The binder covered a largely hydrophobic surface on a DUF721 domain-containing protein from an Acidobacteriota bacterium, made up of the target's N-terminal tail, the short helix after it and a neighbouring helical stretch. The binder itself was a 73-residue minibinder with three helices. All structures and binding outcomes here were computed, and none was measured in an assay.

Target sequence: MEPLSGVLFSLYRGSPQYGDWVVASLGAAWPGIVGERLAAECRPIRFRQSELVIAARDLGWAEALRGMKPRLLEKLRAATAGAVADLSVVVGGAGGGVP

Starting binder: SFRRSLQRLFISAFAAYIRIEAAEDLSPEETRRRKRELIDRFRAALEPGFREFGLEGEFDRLRRRLERAKRSA

## Mutant 1: positions 7 and 15

Binder glutamine 7 went to isoleucine and alanine 15 to threonine. The glutamine had packed against target Tyr12 and Trp21, with a backbone hydrogen bond to Tyr12, and the alanine against target Ala28. Predicted affinity matched that of the starting design, which was kept. The isoleucine held only Trp21 and the threonine grazed Ala28 and Ala29, suggesting that the hydrogen bond was dispensable.

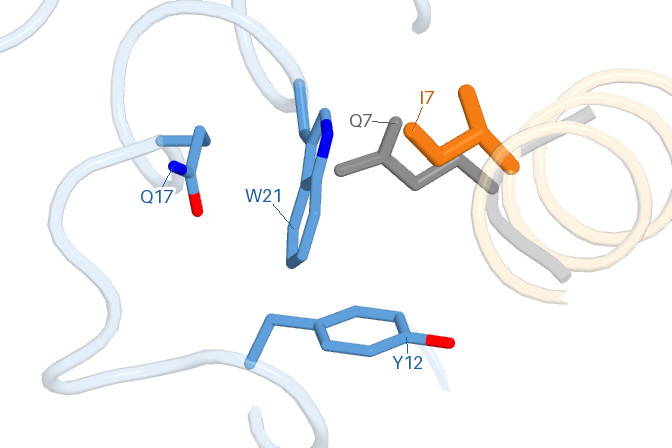
Glutamine 7 to isoleucine beside target Tyr12, Gln17 and Trp21, with the old side chain gray, the new one orange and target residues blue. Throughout, dashed lines are the polar contacts of just the one model drawn; some don't hold up in repeat predictions, and the text doesn't count them.

## Mutant 2: position 72

Binder serine 72, which touched target Met1 and hydrogen-bonded to the Glu2 backbone, went to leucine. The mutant was predicted to be on par with the start and was set aside. Leucine packed on Met1, Glu2 and Pro3, apparently an even trade of a hydrogen bond for nonpolar contact.

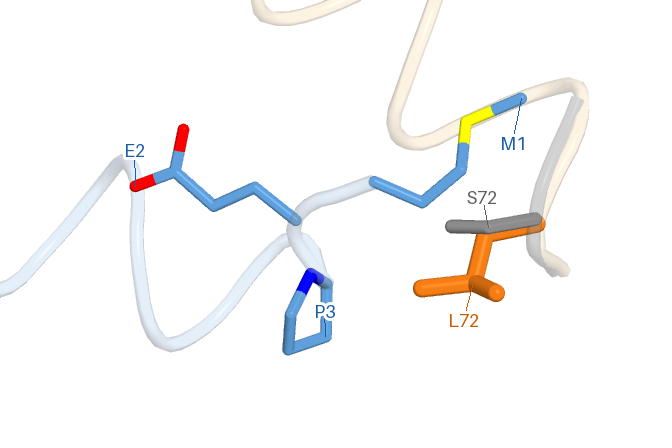
Serine 72 to leucine, with target Met1, Glu2 and Pro3.

## Mutant 3: positions 7, 14 and 62

Binder glutamine 7 went to tryptophan, phenylalanine 14 to valine and leucine 62 to arginine. On the target, the glutamine had touched Tyr12 and Trp21, the leucine Leu11, and the phenylalanine a pocket of Leu8, Phe9, Ser25, Leu26, Ala29, Ile33 and Ala79. Predicted affinity fell steeply, and no reliable complex emerged. An underfilled pocket was a plausible cause, though any of the three replacements could have contributed.

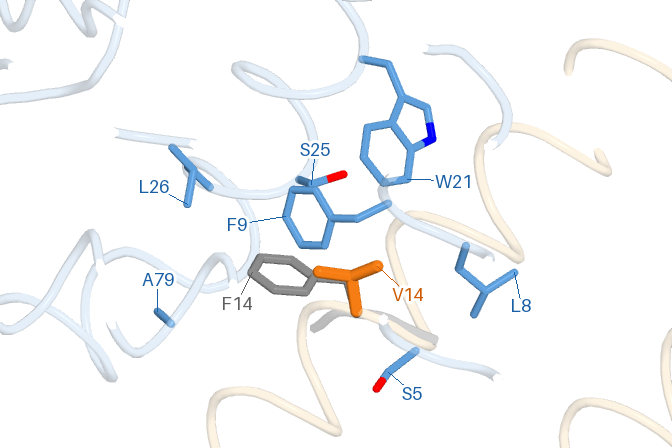
Phenylalanine 14 to valine, with target Leu8, Phe9, Ser25, Leu26 and Ala79.

## Mutant 4: positions 11, 17 and 62

Binder isoleucine 11 went to phenylalanine, tyrosine 17 to arginine and leucine 62 to isoleucine. They had rested, respectively, on target Trp21 and Ser25, on Leu4 and Ser5, and on Leu11. The mutant was expected to bind far less avidly, and could not be placed on the target with confidence. Extra bulk near Trp21 or a charge beside Leu4 might have been responsible.

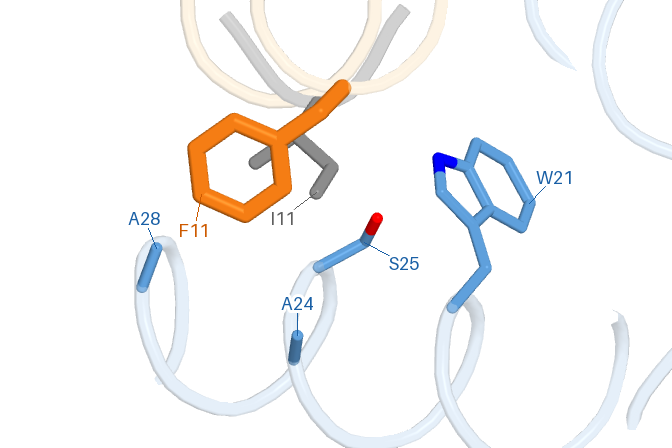
Isoleucine 11 to phenylalanine, with target Trp21, Ala24, Ser25 and Ala28.

## Mutant 5: position 3

Binder arginine 3, which only brushed target Tyr12 and Gln17, went to histidine. Computed affinity was level with the start, which remained the best design so far. The histidine gained a backbone hydrogen bond to Tyr12, probably worth little at this edge of the interface.

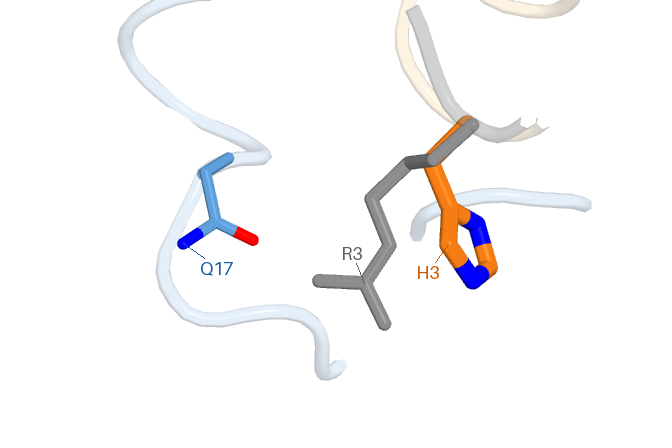
Arginine 3 to histidine, near target Gln17.

## Mutant 6: position 65

Binder arginine 65 went to alanine. It had formed a salt bridge with target Glu2, hydrogen-bonded to target Ser10 and packed on Val7. Binding was predicted to be about as tight as before, and the arginine stayed. Alanine kept only the Val7 contact, so the polar links seemingly added little, as is common where water competes for them.

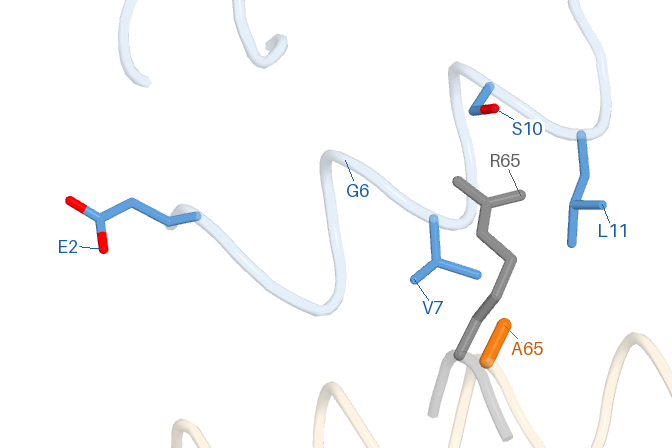
Arginine 65 to alanine, with target Glu2, Val7 and Ser10.

## Mutant 7: positions 3, 7 and 69

Binder arginine 3 went to histidine, glutamine 7 to serine and alanine 69 to valine. The arginine had skimmed target Tyr12 and Gln17, the glutamine had lain on Tyr12 and Trp21, and the alanine had hardly reached Glu2, Pro3, Leu4 and Val7. Predicted affinity climbed, and all three were carried forward.

The histidine packed on target Tyr12 and Ser15, with backbone hydrogen bonds involving Leu11 and Tyr12. The serine made little contact, and the valine packed on Leu4. Histidine alone had been neutral, so the gain presumably needed at least one of the others.

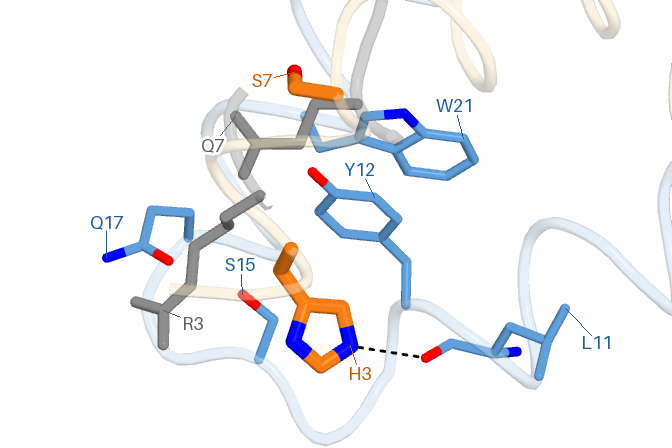
Arginine 3 to histidine and glutamine 7 to serine, with target Leu11, Tyr12, Ser15 and Trp21.

## Mutant 8: position 14

Binder phenylalanine 14, seated between target Leu8, Phe9, Leu26 and their neighbours, went to serine. The mutant was expected to bind much less avidly than the best design so far, and no dependable binding mode was found. This single replacement pointed to the ring as an anchor, since a small polar side chain would leave the greasy pocket empty.

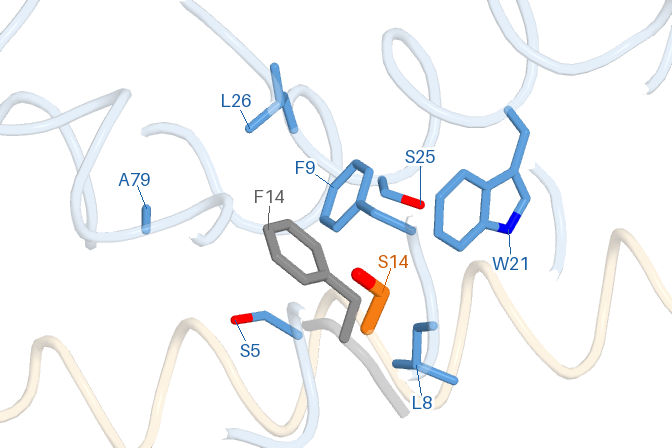
Phenylalanine 14 to serine, with target Leu8, Phe9, Ser25, Leu26 and Ala79.

## Mutant 9: position 10

Binder phenylalanine 10, which packed on target Leu8, Leu11, Tyr12 and Trp21, went to serine. Predicted affinity increased, and this became the best design so far. Serine kept only Tyr12 and Trp21, while binder Leu6 took up contact with Tyr12 and binder His3 lost its hydrogen bonds. The contacts did not readily explain the gain; perhaps the ring had crowded the first helix against the target.

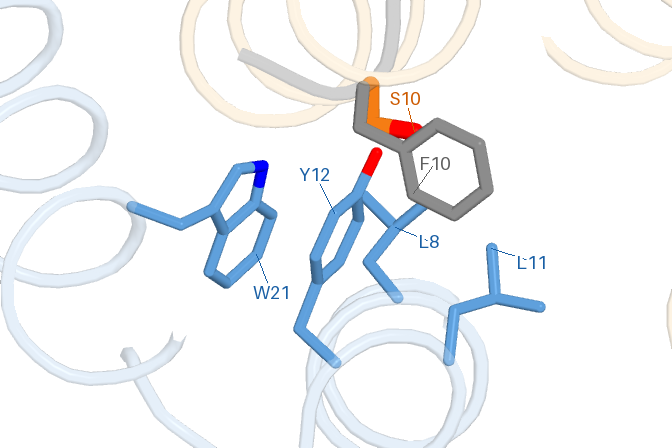
Phenylalanine 10 to serine, with target Leu8, Leu11, Tyr12 and Trp21.

## Mutant 10: positions 11, 13 and 22

Binder isoleucine 11 went to phenylalanine, alanine 13 to valine and alanine 22 to glycine. The first had packed on target Trp21, Ala24 and Ser25, the second had grazed Leu4 and Leu8, and the third had touched Gly32. Binding was predicted to be far looser.

The phenylalanine left Trp21 and reached Ala28, the valine met Leu8, and the glycine lost steady contact. Both mutants with phenylalanine 11 had fared badly, which cast suspicion on it without isolating it; glycine could also have destabilised the helix.

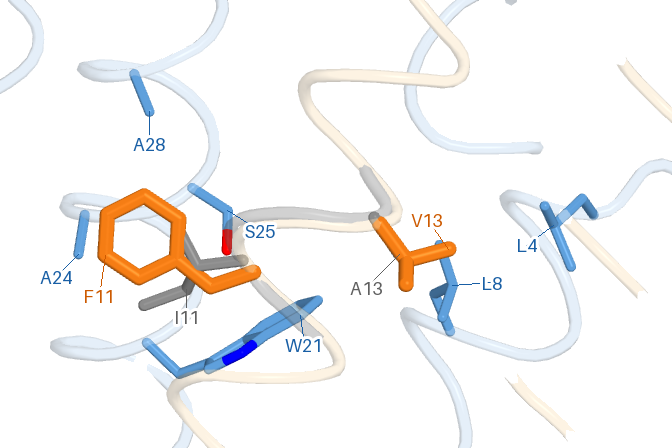
Isoleucine 11 to phenylalanine and alanine 13 to valine, with target Leu4, Leu8, Trp21, Ser25 and Ala28.

## Mutant 11: position 62

Binder leucine 62, by now only lightly touching target Val7 and Leu11, went to glutamate. Predicted affinity dropped, so the leucine stayed. The glutamate lay against Leu11, where partly burying a charge on a nonpolar surface was probably costly.

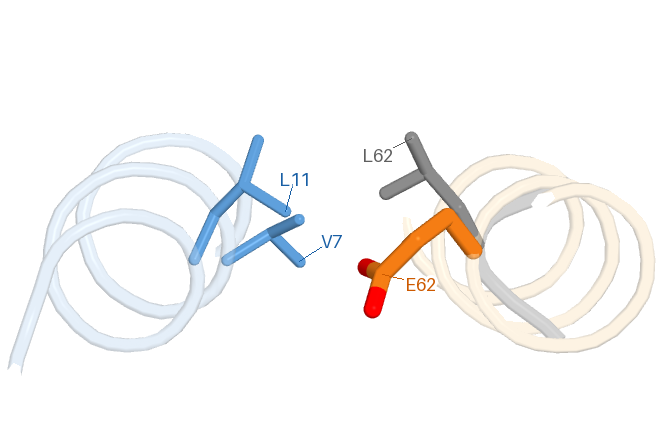
Leucine 62 to glutamate, with target Val7 and Leu11.

## Mutant 12: position 6

Binder leucine 6, which packed on target Tyr12 and shared a backbone hydrogen bond with it, went to phenylalanine. The mutant was expected to bind just as before and was not adopted. The ring reached Leu11 as well as Tyr12, but the hydrogen bond went and binder Phe14 lost target Leu8, so gains and losses may have cancelled.

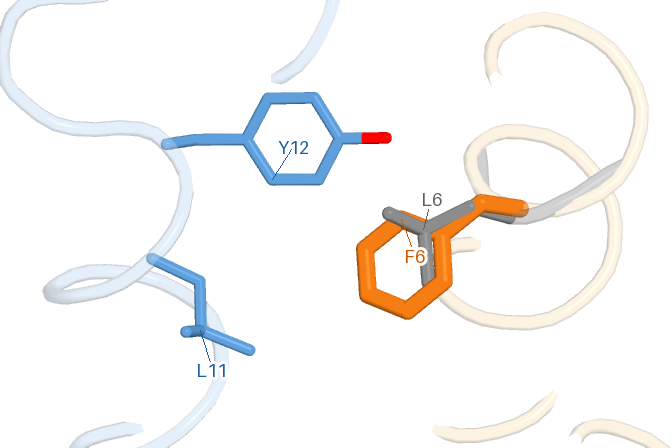
Leucine 6 to phenylalanine, with target Leu11 and Tyr12.

## Mutant 13: positions 3, 17 and 18

Binder histidine 3 went to methionine, tyrosine 17 to leucine and isoleucine 18 to phenylalanine. The histidine had brushed target Tyr12, the tyrosine had covered Leu4, and the isoleucine had sat on Ala29, Gly32 and Ala79. Computed affinity decreased relative to the best design so far.

The methionine engaged Tyr12, the leucine kept Leu4 and the phenylalanine added Ile33. However, binder Ala15 and Ala22 lost target Ala29 and Gly32, hinting that the larger ring propped the helix away, although the replacements could not be separated.

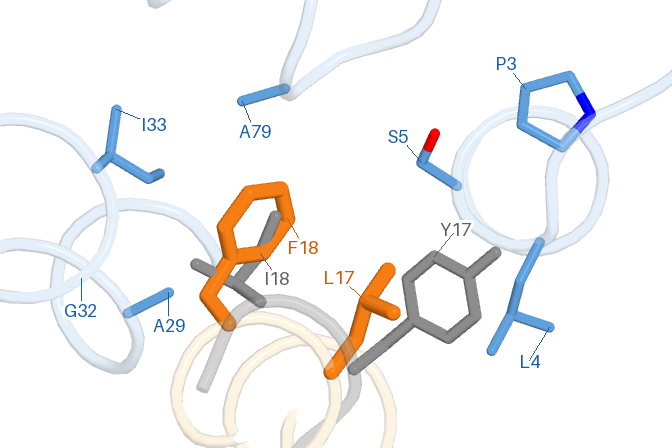
Isoleucine 18 to phenylalanine and tyrosine 17 to leucine, with target Leu4, Ala29, Gly32, Ile33 and Ala79.

## Mutant 14: position 69

Binder valine 69, resting on target Glu2, Pro3 and Leu4, went back to alanine. Predicted binding was on par with the best design so far, and valine was retained. Alanine hardly reached the tail, but binder Leu38 and Ile39 picked up Leu4, possibly compensating.

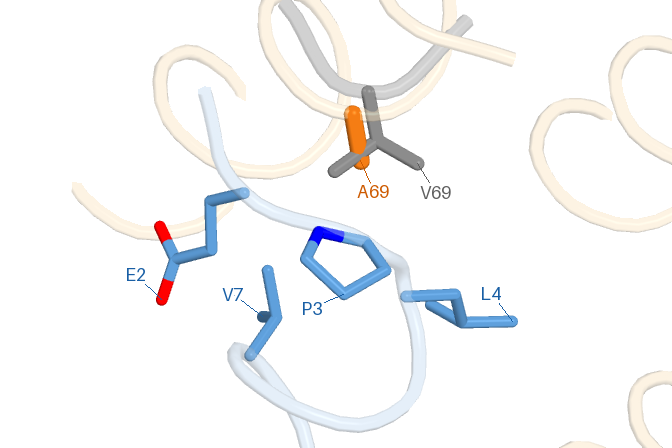
Valine 69 to alanine, with target Glu2, Pro3, Leu4 and Val7.

## Mutant 15: positions 14 and 17

Binder phenylalanine 14, which filled the target pocket, went to methionine, and tyrosine 17, on target Leu4, went to tryptophan. Predicted affinity fell sharply. The tryptophan added Pro3, while the methionine kept Ser5, Leu8, Phe9 and Ser25 but lost Leu26, Ala29, Ile33 and Ala79. Incomplete filling of the pocket seemed the likelier cause, though the tryptophan was not tested alone.

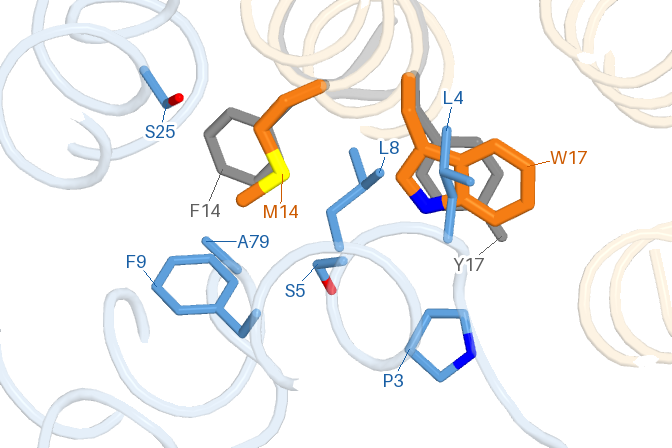
Phenylalanine 14 to methionine and tyrosine 17 to tryptophan, with target Pro3, Leu4, Leu8, Phe9, Ser25 and Ala79.

## Mutant 16: positions 15 and 31

Binder alanine 15, against target Ala28 and Ala29, went to valine, and threonine 31, which had no steady target contact, went to arginine. The mutant was expected to bind more avidly, and both replacements were carried forward.

Valine covered the same two alanines, perhaps more fully, and binder Ser10 gained a hydrogen bond to target Trp21. The arginine stayed clear of the target but might have stabilised the second helix, so neither replacement could take sole credit.

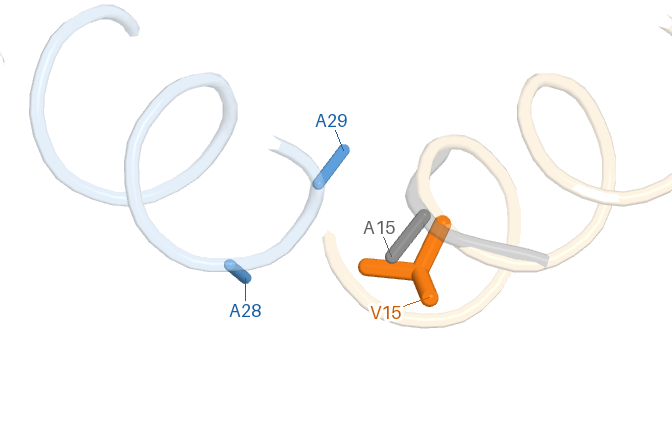
Alanine 15 to valine, with target Ala28 and Ala29.

## Mutant 17: position 65

Binder arginine 65, still linked to target Glu2, Val7 and Ser10, went to phenylalanine. Predicted affinity decreased, and the replacement was dropped. The ring touched only Val7. Alanine had shed the same polar links harmlessly in an earlier background, so a poorly fitting ring was a likelier explanation than the missing salt bridge.

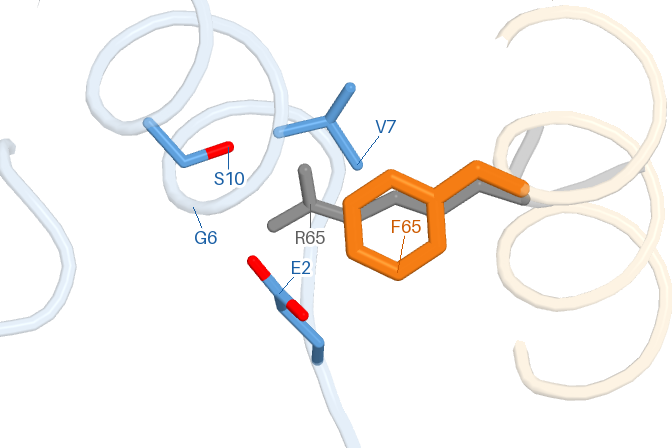
Arginine 65 to phenylalanine, with target Glu2, Val7 and Ser10.

## Mutant 18: position 66

Binder leucine 66, packed on target Val7, went to tyrosine. Binding was predicted to be much looser than for the best design so far. The tyrosine touched Leu4 as well as Val7, so lost contact was no explanation; its bulk and hydroxyl may have suited this nonpolar spot poorly.

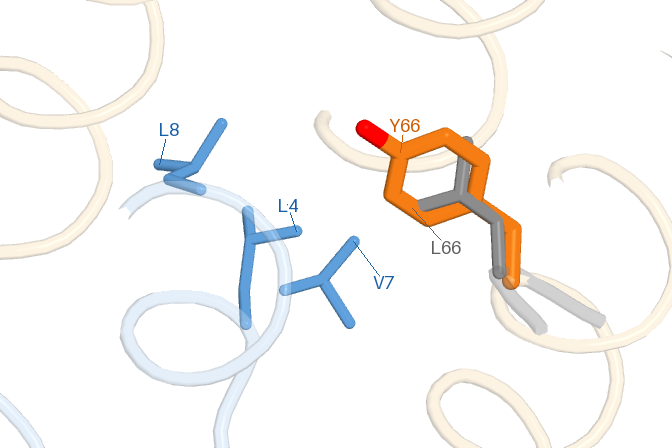
Leucine 66 to tyrosine, with target Leu4, Val7 and Leu8.

## Mutant 19: position 7

Binder serine 7, which packed on target Tyr12 and shared a backbone hydrogen bond with it, went to glycine. Predicted affinity was preserved, and serine was kept. Glycine retained the hydrogen bond without the packing, suggesting that the side chain mattered little.

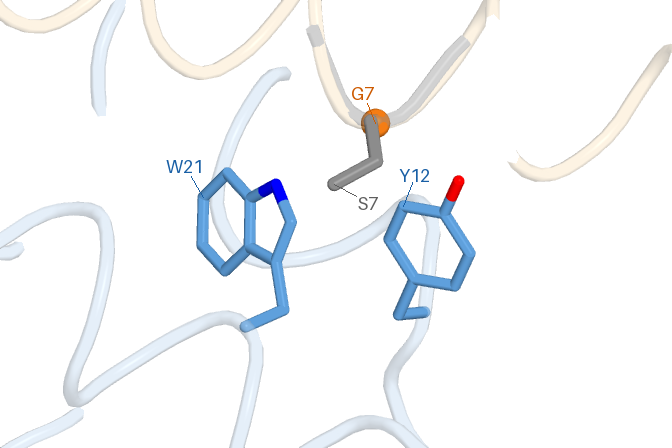
Serine 7 to glycine, with target Tyr12 and Trp21.

## What the target wanted

The best design overall was mutant 16, with a confidently modelled interface and far better predicted binding than the start. Its replacements were His3, Ser7, Ser10, Val15, Arg31 and Val69.

Final binder: SFHRSLSRLSISAFVAYIRIEAAEDLSPEERRRRKRELIDRFRAALEPGFREFGLEGEFDRLRRRLERVKRSA

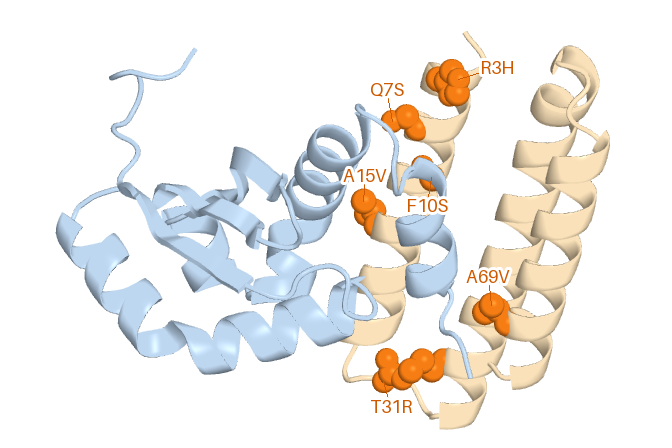
The final complex, with the target pale blue, the binder pale orange and side chains that differ from the start as orange spheres.

Above all, the predictions favored phenylalanine at binder position 14, filling the pocket between target Leu8, Phe9, Leu26 and Ile33. Around it they favored compact aliphatic side chains: isoleucine 11 on target Trp21, valine 15 on Ala28 and Ala29, and isoleucine 18 over Gly32. Tyrosine 17 covered target Leu4, though none of these four positions was varied alone. Serine was preferred to phenylalanine at binder position 10, and leucine suited positions 62 and 66, facing target Leu11 and Val7.

Binder positions 3, 6, 7, 69 and 72 were forgiving, and the salt bridge from position 65 appeared optional. The predictions argued against shrinking the anchor at 14, placing a charge at 62 or introducing aromatic rings at 65 and 66, and, less certainly, at 11 and 18.